# A nanobody against a DUF4194 domain protein: reading the interface one substitution at a time

Let's begin with the surface our binder covers: a patch where two helices, a strand and the loops beside them come together. Greasy and aromatic side chains lie at its middle, with acidic residues around them. It belongs to a DUF4194 domain-containing protein from Bacteroidota, and the binder is a nanobody. Everything here, structures and outcomes alike, is computed by a model that judges predicted interfaces, not measured; whether any of these designs really binds is unknown.

The target: MENNDSKSINYDFLLSDYSQQVFSKLDYALKDGVHLQRNGSDPELYTYLERYEHELKPYYQKLFGVRLEKKGEGDEQYFFLDYHSVERSGIPEIHKHNLKNEHIIIGLIIYKIIFFDGNIELNSIKKLKQKITLDYEEYEQGLVKLIAKSSDSARVNEDDIQIDKEVEGALRQFEKLGWLYRKQDHFELLASFQRLLYVYEDVIKNIDEIIARYQ

The starting binder: QVQLQESGGGSVQAGGSLTLSCAASGYTYNINLSGWFRQAPGKENEGVAAILKLTGITTYADSVKGRFTISRDNAKDTVYLRMNSLKPEDTAIYYCASSTGISFSKEAISYWGQGTQVTVSS

Structure prediction before any mutation:
Amino acid sequence: MENNDSKSINYDFLLSDYSQQVFSKLDYALKDGVHLQRNGSDPELYTYLERYEHELKPYYQKLFGVRLEKKGEGDEQYFFLDYHSVERSGIPEIHKHNLKNEHIIIGLIIYKIIFFDGNIELNSIKKLKQKITLDYEEYEQGLVKLIAKSSDSARVNEDDIQIDKEVEGALRQFEKLGWLYRKQDHFELLASFQRLLYVYEDVIKNIDEIIARYQ
Amino acid sequence: QVQLQESGGGSVQAGGSLTLSCAASGYTYNINLSGWFRQAPGKENEGVAAILKLTGITTYADSVKGRFTISRDNAKDTVYLRMNSLKPEDTAIYYCASSTGISFSKEAISYWGQGTQVTVSS
């Protein structure tokens, strides 16, 4: 039968300034098994969760195969991730790495180029860099602005951002994390790279529109 | 260990269709990516199509996009390549391939099938 469960899911809440400041802390807390409540140690996380409950429930169900549950009544309400609804959650131990936002953006682009754009055998770093440059030639300013906004740098000097340098930085970080193997010009995506696929699939599908908005 | 068994090859007229099957047996838990390569006479081996086990996402070489469809039956550990609108240029030995990673270059493949011949006549 037809699958309609993905039709209404809206992941745009992740792009809000509020989400950019709070979501990662919330996500780590929930995945560590923290039960979040109004009178808990992190009331900001609870407030954020109340704000985005409607978006977060399908987010965790679809991307991780776990349920975001709410239990209790009144002031005793709390939220947590229920792993028992899915015996084998999709959250591996390595999910706790602190990736920089600009490297996440590069990872999403690599995934899109290989899996959505059909570059099935791509395994050359030189060709990967060339493909990123060509595919984003029309949207280079949007990509540069997105990288600059995602950086922790206080300076927003777009002239200092070089896409090839950002790609190389991301590849070094991914290699360090065990997400890819590289030797000279050769690279291979390892199974652990799938954390990006599992977490960000819908963002990957929309990355070109996101970049265009920053143009 | 994993063994890959292809079937469904054969001869067909241009414009026809064939479906290849690849049944996997053994320890398939760590297989994350499955797909097909082909090698035409005198040519290098090339990737044709691949499917990710976890998400079901498919990818295709440009030369077959829109004509070939890859799919997976998880219950049978079997991958299919439905080939429509076949051209003489599709004549090749087709190899089932699988990887414990998610790269589909020849160097990244963990297990290979024995190959099955597909011949497309003018």
């Amino acid at each position: 039968m037809e699958n309609n469960d993905s039709k209404s899911i809206n992941y745009d809440f992740l792009l809000s300034d509020y989400s950019q400041q709070v979501f990662s802390k919330l996500d780590y807390a929930l995945k560590d098994g923290v039960h979040l409540q109004r009178n808990g140690s992190d009331p900001e996380l609870y407030t954020y969760l109340e704000r985005y409950e409607h978006e977060l429930k399908p987010y965790y169900q679809k991307l991780f195969g776990v349920r975001l549950e709410k239990k209790g009544e009144g002031d005793e309400q709390y939220f947590f991730l229920d792993y028992h609804s899915v015996e084998r959650s999709g959250i591996p131990e390595i999910h706790k790495h602190n990736l920089k936002n600009e490297h996440i953006i590069i990872g999403l682009i690599i995934y899109k180029i290989i899996f959505f754009d059909g570059n099935i055998e791509l395994n050359s770093i030189k060709k990967l860099k060339q493909k990123i440059t060509l595919d984003y030639e029309e949207y280079e300013q949007g990509l540069v602005k997105l990288i600059a906004k995602s950086s922790d740098s206080a300076r927003v000097n777009e002239d200092d951002i070089q896409i090839d340098k950002e790609v190389e930085g991301a590849l070094r970080q991914f290699e360090k994390l065990g997400w890819l193997y590289r030797k000279q010009d050769h690279f291979e995506l390892l199974a652990s790279f799938q954390r990006l696929l599992y977490v960000y699939e819908d963002v990957i599908k929309n990355i070109d529109e996101i970049i265009a908005r920053y143009q | 260990q994993v063994q890959l068994q292809e079937s469904g090859g054969g001869s067909v007229q241009a414009g026809g269709s064939l479906t290849l099957s690849c049944a996997a047996s053994g320890y398939t838990y760590n297989i994350n990516l499955s797909g097909w390569f082909r090698q035409a006479p005198g040519k290098e081996n090339e990737g044709v199509a691949a499917i990710l086990k976890l998400t079901g996402i498919t990818t295709y070489a440009d030369s077959v996009k829109g004509r070939f469809t890859i799919s997976r039956d998880n219950a049978k550990d079997t991958v299919y390549l439905r080939m429509n609108s076949l051209k003489p240029e599709d004549t090749a030995i087709y190899y089932c391939a699988s990887s414990t990673g998610i790269s589909f270059s020849k160097e990244a493949i963990s297990y290979w099938g024995q190959g099955t011949q597909v011949t497309v006549s003018s």

Residues are numbered sequentially along each chain. On the target, Tyr111 to Asp117 and Ala191 to Ile204 supply the helical contacts, and His186 to Leu189 the strand. On the binder, the second loop (CDR2) lays Leu52, Leu54 and Ile57 over the helices. The third (CDR3) runs along the strand, with Ile102 and Ser103 at its heart. The first (CDR1) lies near the edge.

## 1. Tyr29, Asn30 and Leu33

We start in CDR1, with Tyr29 to Asp, Asn30 to Ser and Leu33 to Ile. In silico, this trio should raise affinity for the target, so it is carried forward. None of the three original side chains has a steady target contact. Now Asp29 skims the target's Glu73 and Gly74, Ser30 rests against Asp75, and Ile33 brushes Phe115. These touches are too light to explain the gain, and an acid near Glu73 is no obvious attraction.

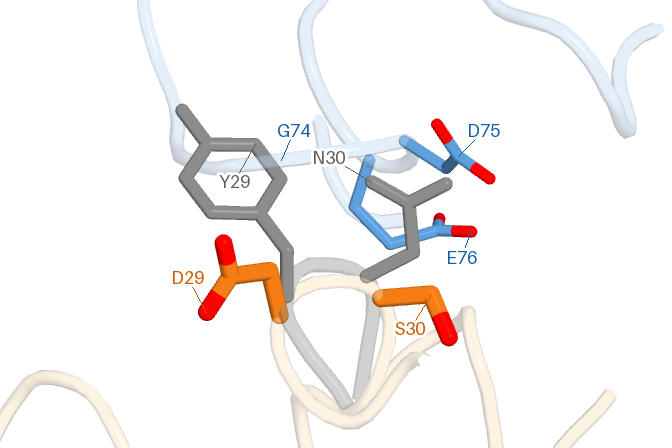
Tyr29 to Asp and Asn30 to Ser, old side chains gray and new ones orange, near the target's Gly74, Asp75 and Glu76 in blue. Only one of the repeated predictions is pictured each time, with dashes for its possible hydrogen bonds; the text counts only contacts that most of the models share.

## 2. Thr55 and Ile102

Next come Thr55 to Phe in CDR2 and Ile102 to Leu in CDR3. For binding to the target, the pair is predicted to be beneficial, and it becomes the best design so far. Thr55 only grazes the target's Leu197; Phe55 lies against Leu197, Glu201 and Lys205. Leu102 keeps its backbone pairing with Leu189, gives up Phe193, and reaches Tyr111, Leu190 and Ala191. A likely reason is the larger greasy surface at 55, though the two substitutions aren't separated.

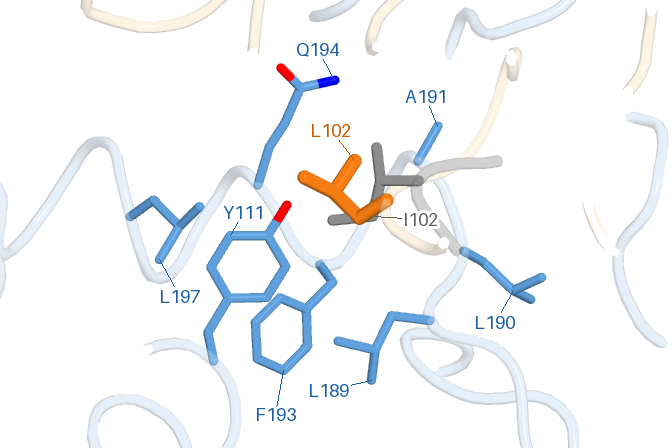
Ile102 to Leu, with the target's Tyr111, Leu189, Leu190, Ala191, Phe193, Gln194 and Leu197.

## 3. Tyr27, Leu52 and Phe55

Now three aromatic swaps: Tyr27 to Phe, Leu52 to Phe and Phe55 to Tyr. If the binder takes these on, its engagement with the target will likely be badly impaired, so the best design so far stands. Tyr27 had a hydrogen bond to the backbone of the target's Gly74; Phe27, lacking the hydroxyl, can't make it, which may be part of the cost. Phe52 keeps Phe115 and adds Leu197. Tyr55 gains a hydrogen bond to Glu201 but leaves Leu197 and Lys205. We can't say which change matters most.

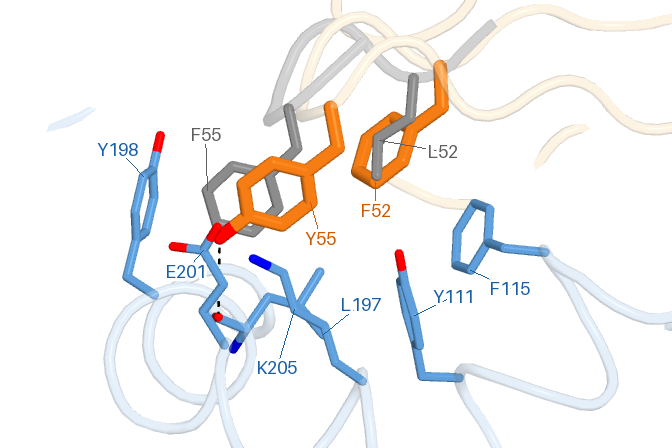
Leu52 to Phe and Phe55 to Tyr, with the target's Tyr111, Phe115, Leu197, Tyr198, Glu201 and Lys205.

## 4. Ser103

Here there is a single substitution, Ser103 to Lys. The binder with Lys103 is predicted to be a far weaker hit than the best design so far, and is set aside. Ser103 sits against the target's Glu188, and its side chain hydrogen-bonds to the backbone of Leu189. Lys103 gives up both, forming a salt bridge with Glu76 and lying on Phe115 instead. The binder shifts, and Gly47 loses its backbone hydrogen bond to Glu121. Probably the long, charged side chain is too big for Ser103's place.

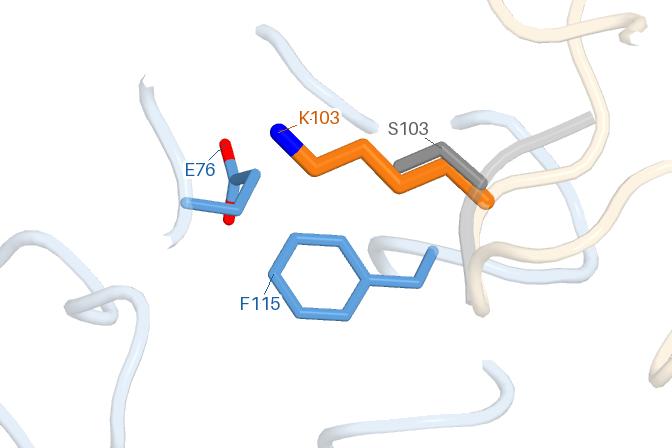
Ser103 to Lys, with the target's Glu76 and Phe115.

## 5. Asn32, Ser103 and Ala108

This design combines Asn32 to Thr, Ser103 to Asn and Ala108 to Glu. In silico, the combination should lower affinity for the target by a wide margin, so nothing is carried forward. The model finds no placement it trusts, so the new contacts stay unknown. What we know is the old arrangement: Asn32 skims Ala191 and Gln194, while Ser103 and Ala108 both rest on Glu188. Glu108 would bring a negative charge towards that acid, a plausible but unproven problem.

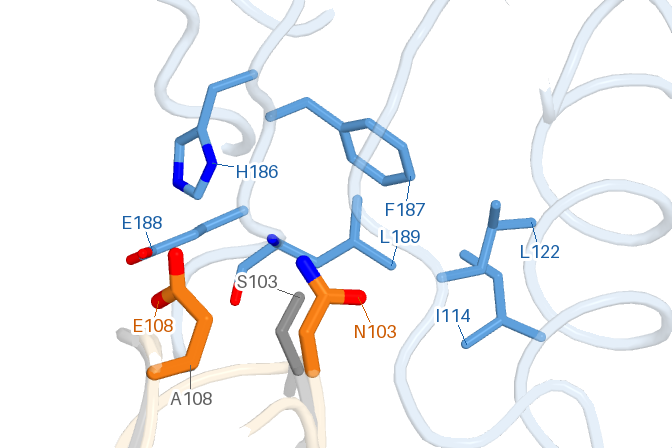
Ser103 to Asn and Ala108 to Glu, with target residues including His186, Glu188 and Leu189.

## 6. Leu102

Back to the middle of CDR3, with Leu102 to Gln alone. For binding to the target, this substitution is predicted to be strongly detrimental, and the best design so far is unchanged. Leu102 nestles among the target's Tyr111, Leu189, Leu190, Ala191 and Gln194. With Gln102 the binder settles elsewhere, hydrogen-bonding to Asn101 and the backbone of Leu99. The likely reason is polarity: Gln is a poor substitute for Leu among greasy neighbors.

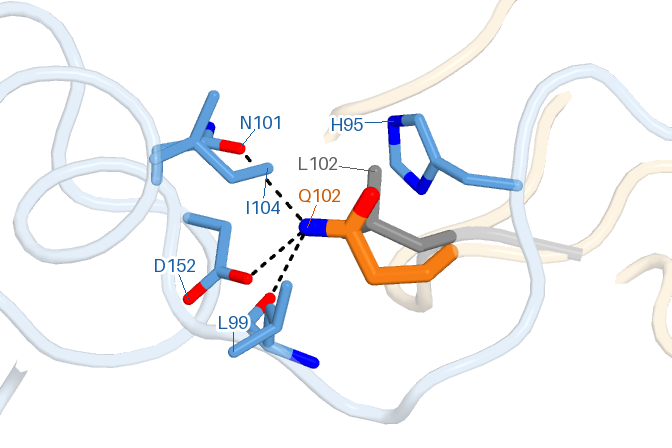
Leu102 to Gln, with the target's His95, Leu99, Asn101, Ile104 and Asp152.

## 7. Ala50, Leu102 and Ser103

Three substitutions arrive together: Ala50 to Tyr, Leu102 to Ile and Ser103 to Met. If the binder takes them on, its engagement with the target will likely be severely impaired, and we keep the earlier binder. Again the predicted placement can't be trusted. Ala50 had rested on Phe115, and Tyr50 is much bulkier. Met103 can't offer the side-chain hydrogen bond that Ser103 gives the backbone of Leu189, one possible cost. Ile102 was present in the starting binder, so this result alone doesn't condemn it.

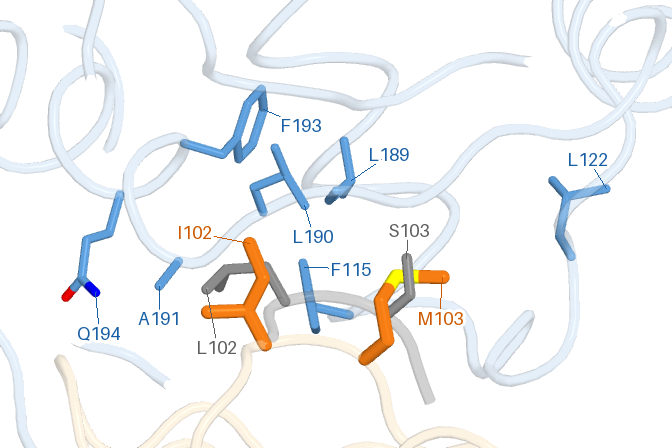
Leu102 to Ile and Ser103 to Met, with target residues including Phe115, Leu189, Leu190 and Gln194.

## 8. Leu54 and Gly101

We turn to Leu54 to Glu, paired with Gly101 to Val. The binder with both is predicted to be a much weaker hit than the best design so far, which remains our reference. Leu54 lies on the target's Leu197 and Tyr198. Glu54 keeps Tyr198, adding a hydrogen bond, but loses Leu197. Val101 gains Leu190, while Phe55 lets go of Glu201. A charged side chain probably suits the greasy Leu197 poorly, though Val101 may share the blame.

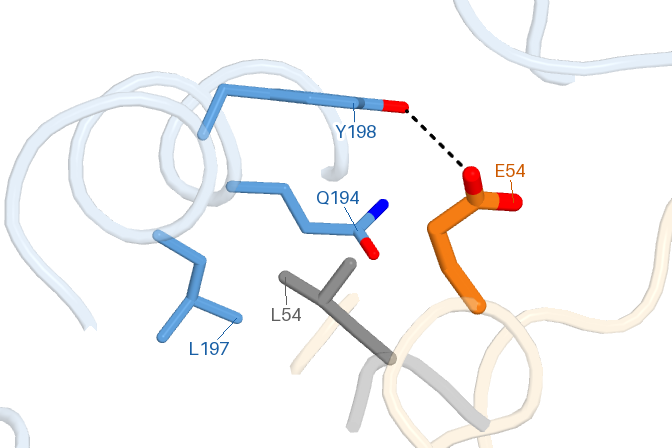
Leu54 to Glu, with the target's Gln194, Leu197 and Tyr198.

## 9. Ser99

One substitution at the start of CDR3: Ser99 to Asn. In silico, it should raise affinity for the target, and Asn99 is carried forward. Neither side chain steadily touches the target. Elsewhere, Asn32 gains a hydrogen bond to Gln194 and Ile33 loses Phe115. Those mixed changes don't really explain the improvement.

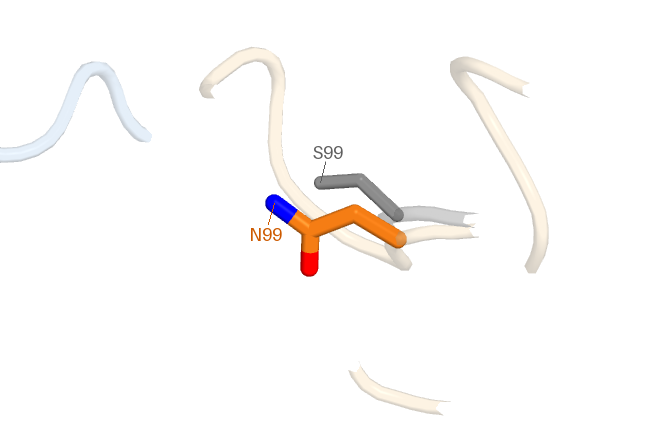
Ser99 to Asn, with no target residue close enough to be drawn.

## 10. Phe55 and Ser105

Now Phe55 to Ile meets Ser105 to Asp. For binding to the target, the pair is predicted to be highly detrimental, so the Asn99 binder stays in front. No reliable placement emerges. Before the change, Phe55 covers Leu197, Tyr198 and Glu201, and Ser105 sits on Glu121 and Asn123. Asp105 would put a negative charge near Glu121, which may hurt; the smaller Ile55 can't be judged separately.

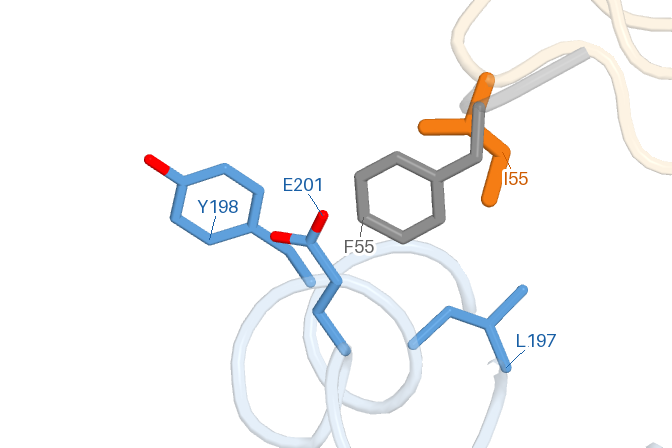
Phe55 to Ile, with the target's Leu197, Tyr198 and Glu201.

## 11. Leu54, Ser103 and Phe104

This design carries Leu54 to Pro, Ser103 to Pro and Phe104 to Val. If the binder takes on all three, its engagement with the target will likely be profoundly impaired, and they are dropped. The model offers no dependable placement. Leu54 had covered Gln194 and Leu197, and Phe104 had skimmed Ile120 and Glu121. Pro103 has no hydroxyl to replace Ser103's hydrogen bond to the backbone of Leu189, one plausible loss among several.

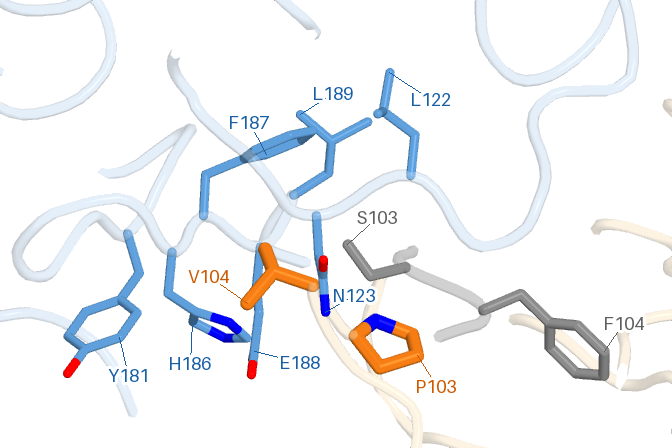
Ser103 to Pro and Phe104 to Val, with target residues including Asn123, His186, Glu188 and Leu189.

## 12. Leu54, Ile57 and Glu107

Next, Leu54 to Ile, Ile57 to Ser and Glu107 to Ser. The binder with this trio is predicted to be a weaker hit than the best design so far, which holds its place. Ile54 keeps Leu197 and trades Gln194 for Tyr198. Ser57 loses Tyr111 altogether, and Ser107 loses Glu107's hydrogen bond to Asn123. New contacts from Asp29, Ile33 and Leu52 don't make up the difference. Ser57 is probably too small to cover Tyr111, but the three effects stay entangled.

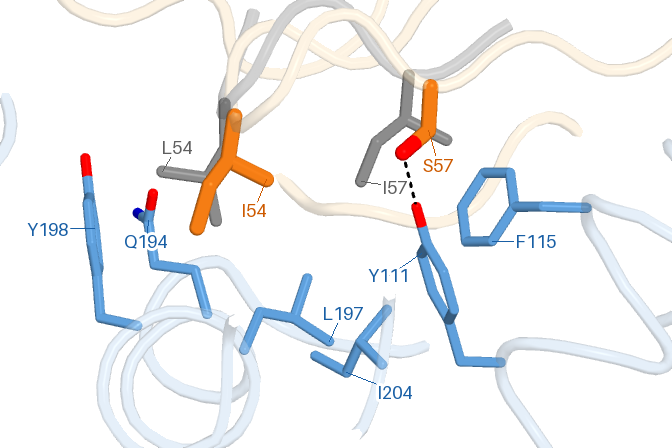
Leu54 to Ile and Ile57 to Ser, with target residues including Tyr111, Gln194, Leu197 and Tyr198.

## 13. Ser110

Near the end of CDR3, Ser110 to Ala. In silico, this should not noticeably alter affinity for the target, so the best design so far is kept. Position 110 has no steady target contact with either side chain, which fits the flat result. Asp29 does move against Glu73, without visible benefit.

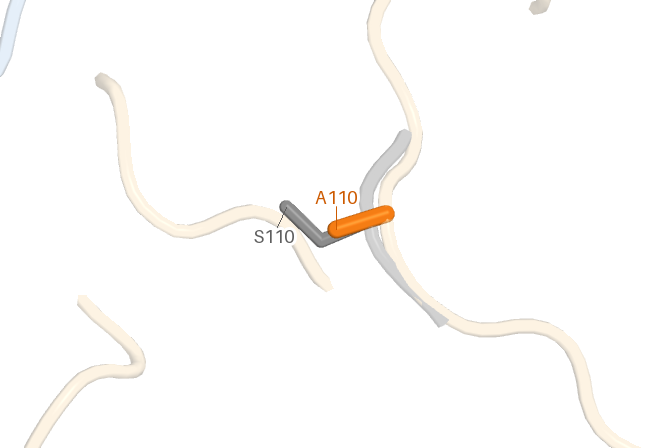
Ser110 to Ala, with no target residue close enough to be drawn.

## 14. Leu54

Leu54 returns, this time alone, as Leu54 to Lys. For binding to the target, the substitution is predicted to be severely detrimental, and it goes no further. Leu54's packing against Gln194 and Leu197 gives way to a glancing touch on Gln194 and Tyr198. Ile57 moves off Tyr111 onto Phe116 and Leu197. The likely reason is that a charged Lys can't replace Leu's greasy contact with Leu197.

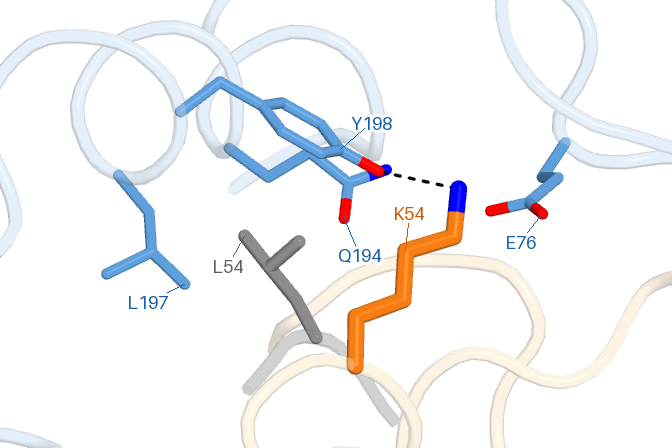
Leu54 to Lys, with the target's Glu76, Gln194, Leu197 and Tyr198.

## 15. Ile57

Finally, Ile57 to Asn, also alone. If the binder takes it on, its engagement with the target will likely be greatly impaired, so it isn't adopted. Ile57 packs against Tyr111; Asn57 hydrogen-bonds to Tyr111 and rests on Phe116. Meanwhile Thr59 loses its hydrogen bond to the backbone of Phe115. Polar Asn probably gives up more greasy contact than its new hydrogen bond repays.

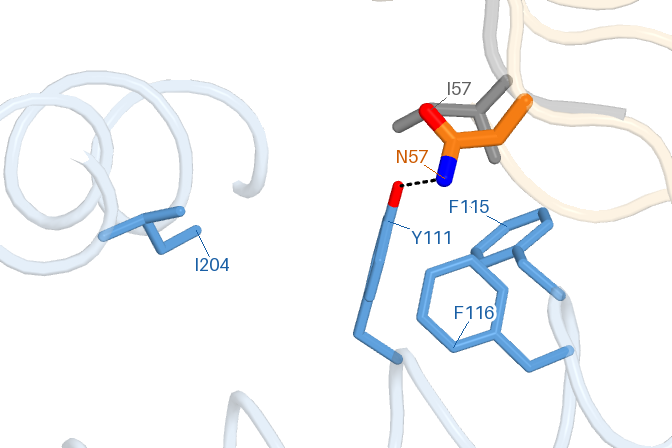
Ile57 to Asn, with the target's Tyr111, Phe115, Phe116 and Ile204.

## What this target wants from a binder

The overall best is the binder from design 9, carrying Asp29, Ser30, Ile33, Phe55, Asn99 and Leu102. It is predicted to be far better than the starting binder.

The final binder: QVQLQESGGGSVQAGGSLTLSCAASGYTDSINISGWFRQAPGKENEGVAAILKLFGITTYADSVKGRFTISRDNAKDTVYLRMNSLKPEDTAIYYCASNTGLSFSKEAISYWGQGTQVTVSS

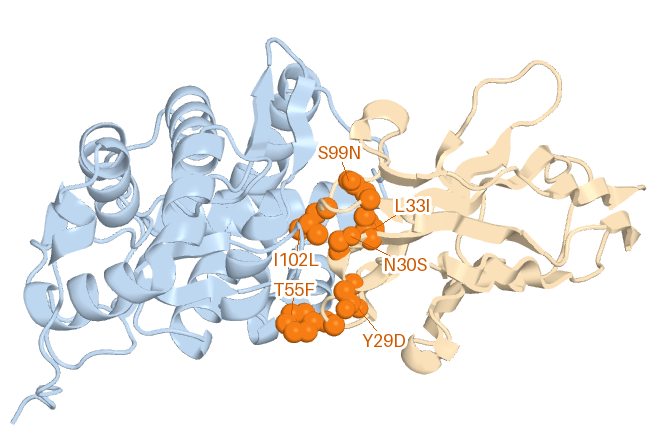
The whole final complex, target pale blue and binder pale orange, with the side chains that differ from the start as orange spheres.

The predictions favor a greasy CDR2 over the target's helices. Leu54 belongs beside Leu197: Lys alone is predicted to cost a lot, and Glu, Pro and Ile all appear in weaker combinations. Ile57 suits Tyr111 better than Asn, and probably better than Ser. Phe55 is favored too, but it arrived with Leu102, and its replacements were never tested alone.

In CDR3, they favor a greasy residue at 102, where Gln fares badly; whether Leu beats Ile remains open. At 103 they favor small, hydroxyl-bearing Ser, which reaches both Glu188 and the backbone of Leu189. Lys fails there alone, and Asn, Met and Pro fail in company.

Avoid charge at 54, polar side chains at 57 and 102, and bulk at 103. Be wary of adding acids near Glu121 or Glu188, though that rests on combined substitutions. Asn99 and the CDR1 trio are worth keeping on their predicted outcomes, even though their contacts don't tell us why.